Substitutions in a nanobody directed at a Lactobacillus DUF806 family protein

The target, a DUF806 family protein from Lactobacillus: MISPPITEVYKLIAKQDYDWLDLLASGNKAPDATGKYTSILIQNADETPDGIRNNRSTLIRFRIEIQIFFKKGFSQNIYEKRQVIEDLLQDDGWILSDERPPVPDPKTQQTFMTIYFIKNYRRK

The starting nanobody (VHH): DVQLVESGGGLVNPGGSLRLSCAASGRMSSRNSMGWFRQAPGKEREFVVAILKTGIPFDAVSLEGRFTISRDNAKNTVYLQINSLRPEDTAVYYCASTNRRVLIIDEGGSFLKYWGQGTLVTVSS

Here is the predicted structure of the unmutated complex.
Amino acid sequence: MISPPITEVYKLIAKQDYDWLDLLASGNKAPDATGKYTSILIQNADETPDGIRNNRSTLIRFRIEIQIFFKKGFSQNIYEKRQVIEDLLQDDGWILSDERPPVPDPKTQQTFMTIYFIKNYRRK
Amino acid sequence: DVQLVESGGGLVNPGGSLRLSCAASGRMSSRNSMGWFRQAPGKEREFVVAILKTGIPFDAVSLEGRFTISRDNAKNTVYLQINSLRPEDTAVYYCASTNRRVLIIDEGGSFLKYWGQGTLVTVSS
């Protein structure tokens, strides 16, 4: 059985040890009520069977959602940071499938950006 | 390289409070993020609270703010204040730290490199 490669993506980003990034979290964690730190949240967004042969799936396509929450008063270029993350994942074989404009988070009022990536995995 | 030792566990009554300590020895930087996890009997280890390299805490929402983390850099020690203790808080509490500046939080703490041996907190029913 294959599961979403969320751990691989966390490890990939953490390895860079970016000075501007404070926290990597899964979607099960407490909301950031303070807005005092820059974080990345990675979630499985979709799973799609693929590679149908003899009425059986041979591949699974994972779609992941990456949200970048910038601390209040973040002084660096947020589009540059998005590009850094996009380049990193694309270099690791992920395909950028969607990106959303920055919006305020209604809970914390942090600016956040959302990007989506897809990658196919063999079932066996 | 880095050793973490928890202390302060024990038996407490419901509604009581307890303060756990995590003393770090070896090459520990004030820039290392540190966190507390717990494991109740027969359950998976779960995240409780962490203190980021900036000194800002990050906690699990399900704990309703009853858990407060603080750091004393002069003593190389992190504290966990547990208030309004409930029987479901009974667990072995573990201190953990990363060898990186960024903190990675998953439920089991699989990305944290340094772990203490744990201290038992028992809340009588």

All structures and binding outcomes here were computed predictions, with none measured experimentally. Residues are numbered sequentially along each chain, not by an antibody scheme.

The site on the target comprised a helix bearing Y10, K11 and A14, an acidic loop from D17 to D22, a strand from L23 to S26, and a further loop including P31 and Y37. The nanobody's CDR3 paired backbone to backbone with the strand and reached the helix and acidic loop, while CDR2 lay against target D22, L23, K36 and Y37. Each round altered the best design so far, called the template, and was judged against it.

Round 1 introduced R100Y+I105E, which was predicted to diminish binding. R100 had only grazed the target, whereas I105 had formed a backbone hydrogen bond with target L24 and rested against target K29. The variant could not be placed reliably, so contacts could not apportion the loss, and the template stayed as it was.

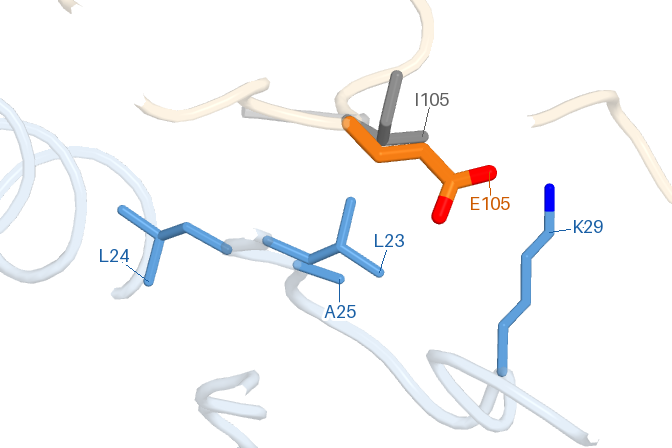
I105E near target L23, L24, A25 and K29, with the old side chain gray, the new one orange and target residues blue. Throughout, dashed lines are the polar contacts of just the one model drawn; some don't hold up in repeat predictions, and the text doesn't count them.

In round 2, R101K boosted predicted binding. Lysine kept the backbone hydrogen bond and packing with target D17 but lacked arginine's salt bridges to target D17 and D19. These contacts did not explain the gain, though they suggested that the salt bridges were dispensable. R101K entered the template.

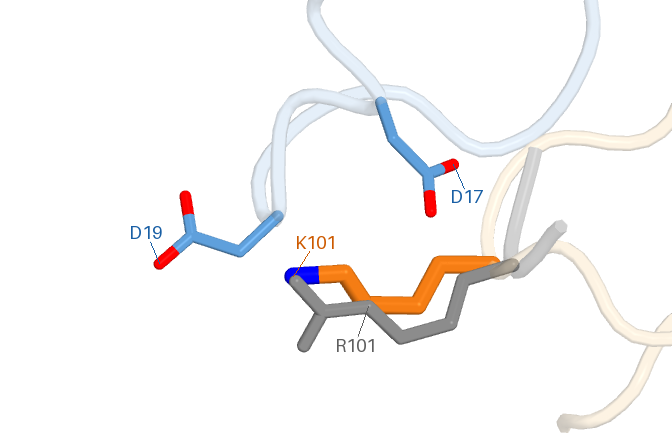
R101K beside target D17 and D19.

Round 3 tried I104H+E107G, and predicted binding diminished. Histidine retained isoleucine's packing on target A14 and L24 and added a hydrogen bond to target Y10, while glycine gave up glutamate's hydrogen bond to target N28. Binder R100 and D106 gained contacts, but I105 lost its backbone bond to target L24. Poorer strand pairing may have outweighed the additions, and the pair was dropped.

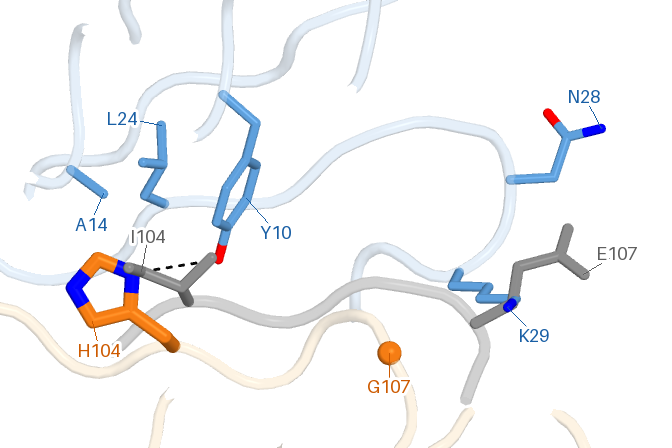
I104H+E107G with target Y10, A14, L24, N28 and K29.

L52D+F58I, in round 4, was predicted to diminish binding greatly. L52 had lain against target Y37 and F58 against target L23, and no dependable arrangement emerged for the variant. A charge in this largely nonpolar patch was a plausible cause, although the change at position 58 could have contributed. Neither substitution was kept.

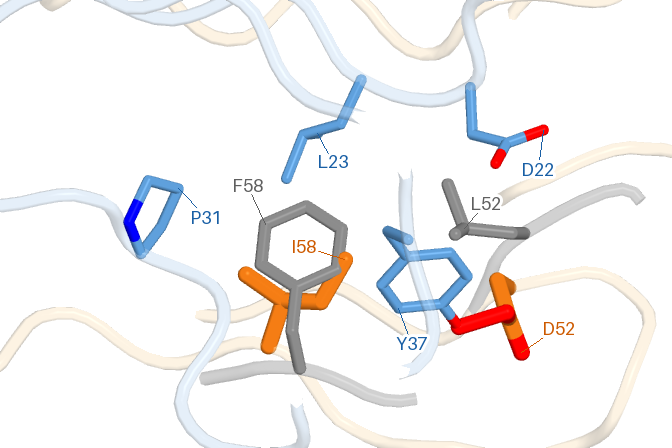
L52D+F58I among target D22, L23, P31 and Y37.

Round 5 made the substitution V102N, which sharply diminished predicted binding. Valine had nestled against target D17, L21 and L23. Asparagine kept the backbone hydrogen bond to target D17 and added another bond to it, but packed against target D22 instead. The extra bond apparently could not repay the lost hydrophobic fit, and valine stayed.

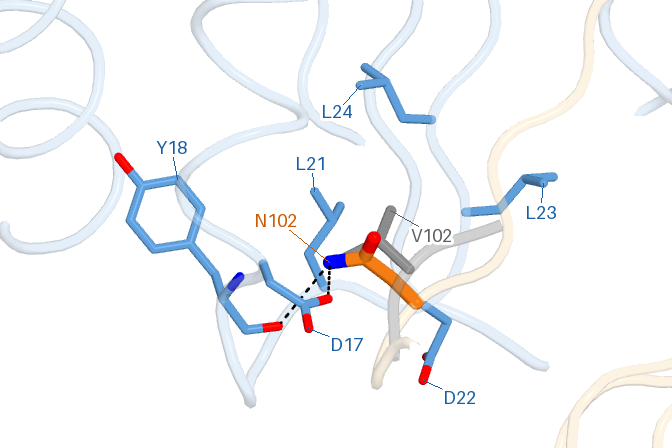
V102N with target D17, Y18 and L21 to L24.

Round 6 combined I56Y+V102T and was predicted to boost binding. Threonine, branched like valine, preserved the packing on target L21 and L23 and the backbone bond to target D17, while adding hydrogen bonds to the backbone of target Y18 and L21. Tyrosine at position 56 touched target K36, where isoleucine had also reached target Y37. Threonine offered the readier explanation, but this round could not separate the two, and both joined the template.

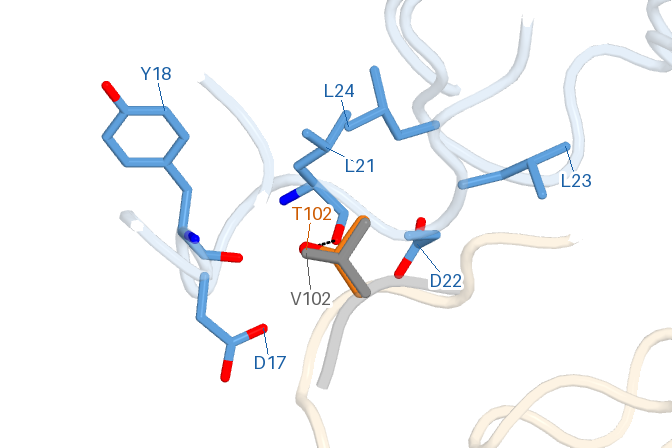
V102T with target D17, Y18 and L21 to L24.

T54N, in round 7, left predicted binding essentially unchanged. Threonine had merely brushed target D22, and asparagine made similarly faint contact with target D22 and K36. Exchanging neutral polar residues at the rim seemed to matter little, so the template was retained.

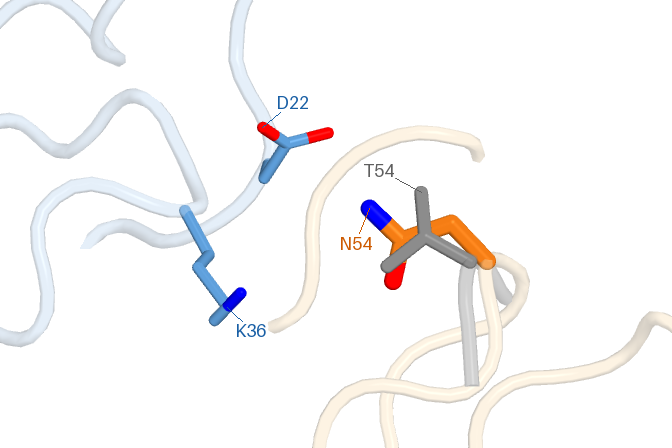
T54N near target D22 and K36.

Round 8 tested R100M, with no appreciable effect on predicted binding. Methionine lost arginine's hydrogen bond to the backbone of target A14 but still leaned on target D17, suggesting that neither this bond nor the charge was essential. The template kept arginine.

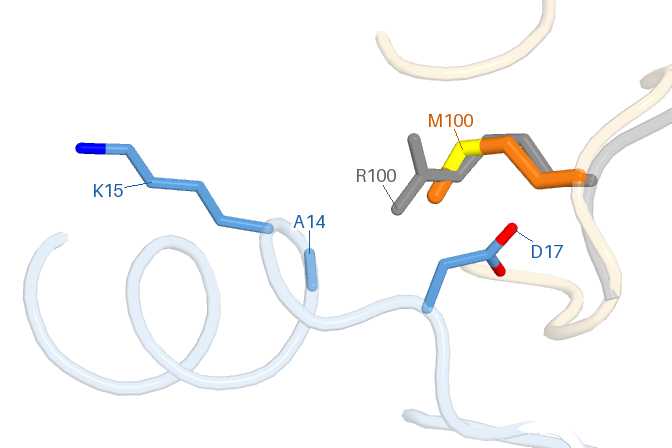
R100M beside target A14, K15 and D17.

In round 9, L52E was predicted to diminish binding severely. Leucine had packed against target D22 and Y37, whereas glutamate touched and hydrogen-bonded to the tyrosine. Nearby, binder K53 and T54 gained polar contacts, and Y56 shifted from target K36 to T34. The variant was discarded. As in round 4, an acid here may have paid heavily for shedding water close to the negatively charged target D22.

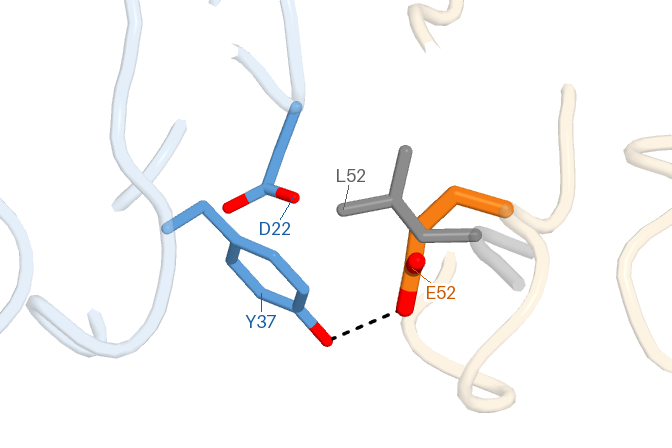
L52E with target D22 and Y37.

Round 10 brought T102A, and modelled binding diminished. Alanine touched target L21 and D22 but lost threonine's hydrogen bonds to the acidic loop and its packing on target L23. This single substitution showed that threonine contributed something a methyl group could not supply, and threonine was retained.

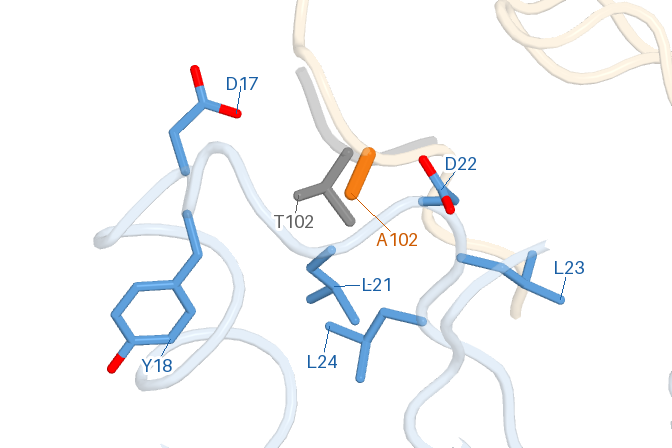
T102A with target D17, Y18 and L21 to L24.

T102K followed in round 11 and greatly diminished predicted binding. Threonine had fitted closely between the target's acidic loop and strand, but the lysine variant yielded no trustworthy complex and was set aside. Although the surroundings were acidic, lysine was probably too long for the space.

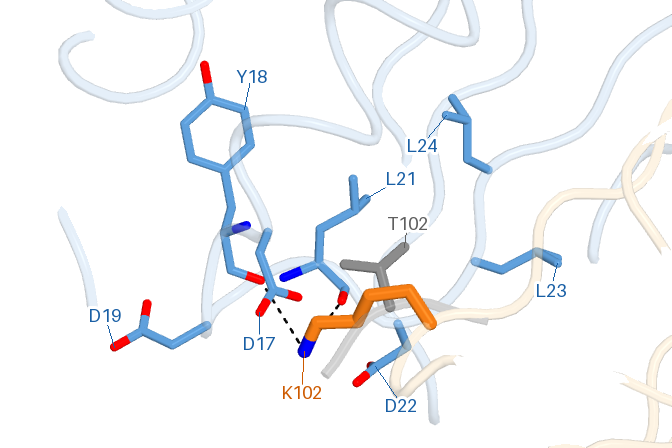
T102K with target D17 to D19 and L21 to L24.

Round 12 paired T54D+F58L, giving a predicted boost in binding. Phenylalanine had contacted only target L23 in the template, while leucine reached target L23, P31 and Y37. Aspartate made no lasting contact in place of threonine's faint one. Elsewhere, binder Y56 gained a hydrogen bond to target T34, and framework V61 settled against target P31 and D32. The smaller leucine may have let this face sit closer, but its effect was not isolated. Both substitutions were carried forward.

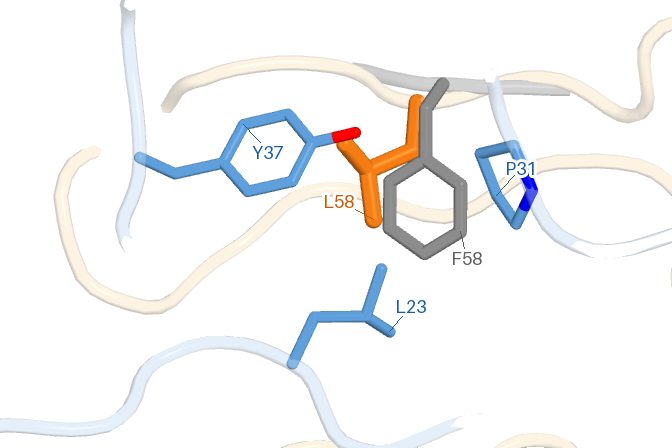
F58L among target L23, P31 and Y37.

With T102S+I105M in round 13, predicted binding diminished steeply. Serine kept the hydrogen bond to target L21 but lost those to target D17 and Y18, along with packing on target L23 and L24. Methionine traded isoleucine's contact with target A25 for L23 and made a backbone bond to target L24, while binder D106 lost contacts with the strand. Threonine's missing methyl group may have mattered, although methionine could have shared the blame. The pair was not adopted.

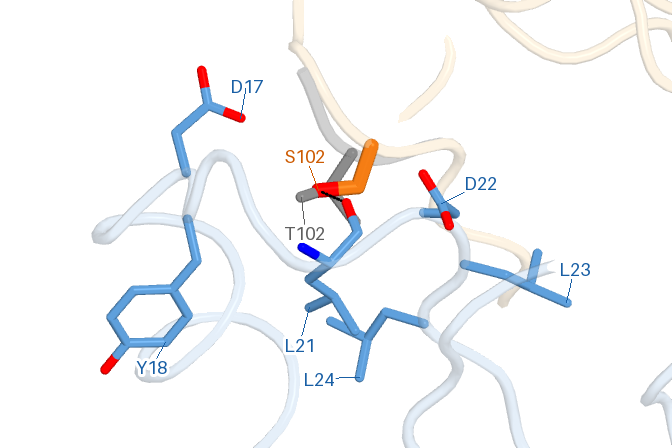
T102S with target D17, Y18 and L21 to L24.

Round 14 examined D54N, which was predicted to diminish binding. Unlike aspartate, asparagine touched and hydrogen-bonded to target Y37, and binder Y56 gained a backbone bond to that residue. However, Y56 lost its bond to target T34, L58 left target Y37, and V61 left target D32. Aspartate, which stayed, may therefore have helped indirectly, through loop positioning or its charge.

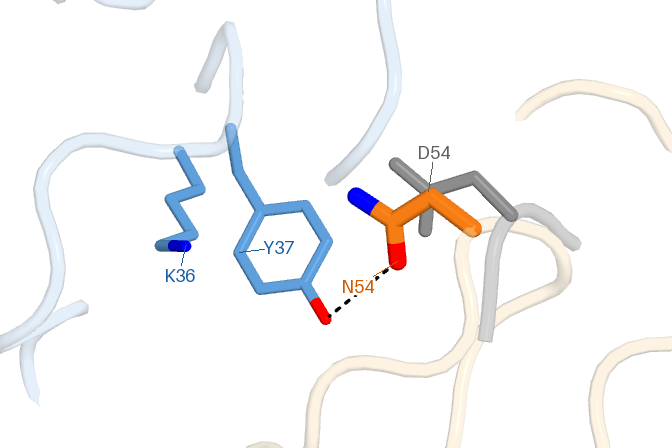
D54N near target K36 and Y37.

In round 15, I105V+E107G diminished predicted binding. Isoleucine had rested on target A25 and P31, whereas the shorter valine only skimmed target L24. Glycine removed glutamate's packing and hydrogen bond with target Y10, though binder D106 bonded to that tyrosine instead. Binder Y56 and T102 also lost hydrogen bonds. Either truncation could have loosened the interface, and neither was kept.

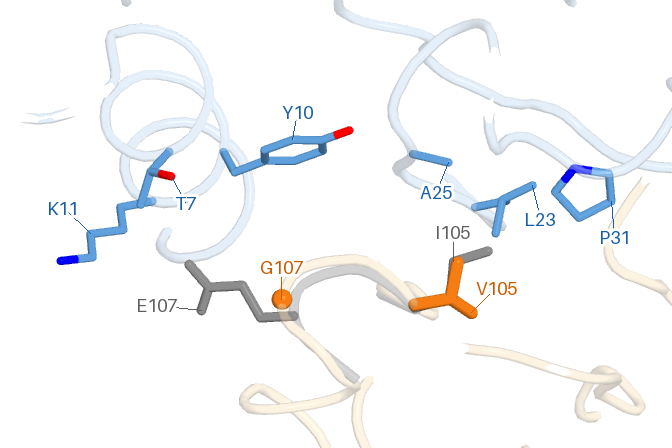
I105V+E107G with target T7, Y10, K11, L23, A25 and P31.

Round 16 tested D54N+I105V, and binding was again predicted to diminish. Neither residue at position 54 held a steady contact, and valine once more failed to reach target A25 and P31. Binder Y56 exchanged its bond to target T34 for a backbone bond to target Y37, and V61 withdrew from target P31 and D32. Since D54N had been unfavorable alone, valine's share remained uncertain. The template was unchanged.

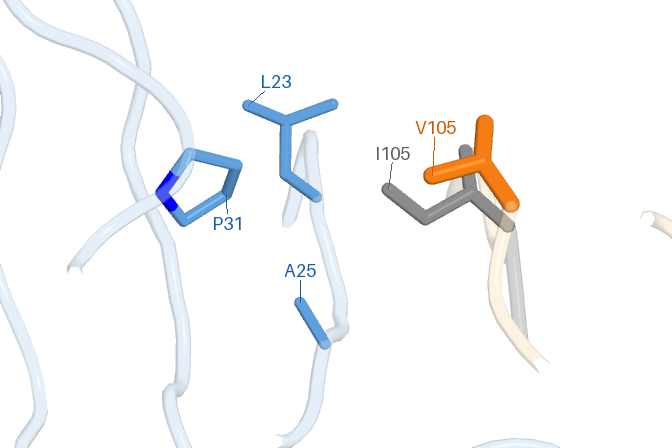
I105V with target L23, A25 and P31.

The best design was thus the template from round 12, carrying T54D+I56Y+F58L+R101K+V102T. Its interface was modelled with confidence, and together its substitutions were predicted to boost binding greatly over the starting nanobody.

The final sequence: DVQLVESGGGLVNPGGSLRLSCAASGRMSSRNSMGWFRQAPGKEREFVVAILKDGYPLDAVSLEGRFTISRDNAKNTVYLQINSLRPEDTAVYYCASTNRKTLIIDEGGSFLKYWGQGTLVTVSS

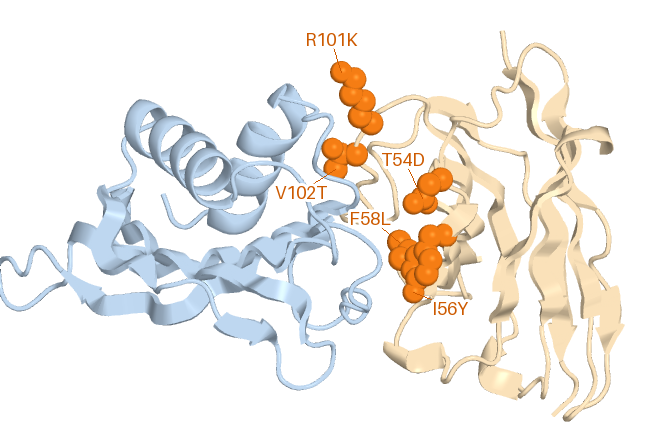
The whole final complex, with the target pale blue, the binder pale orange and side chains that differ from the start as orange spheres.

Against this target, the predictions favored a CDR3 that paired its backbone with target D22 and L24 through L103 and was anchored at position 102. A small, branched side chain suited that position, particularly threonine, which combined packing on target leucines with hydrogen bonds to the acidic loop's backbone. Lysine was preferred to arginine at 101, while position 100 tolerated methionine. Hydrophobic I104 and F111 covered the target helix, I105 reached target A25 and P31, and acidic D106 and E107 hydrogen-bonded to target S26 and Y10, respectively.

On the CDR2 side, the predictions favored leucines at 52 and 58 against the target patch of L23, P31 and Y37, accompanied by Y56 and framework F47 and V61, with aspartate preferred to asparagine at 54. They disfavored an acid at 52 and alanine, asparagine or lysine at 102. Serine at 102, histidine at 104, replacements of I105 and glycine at 107 also fared poorly, though only tested in pairs. Added hydrogen bonds generally did not compensate for lost packing.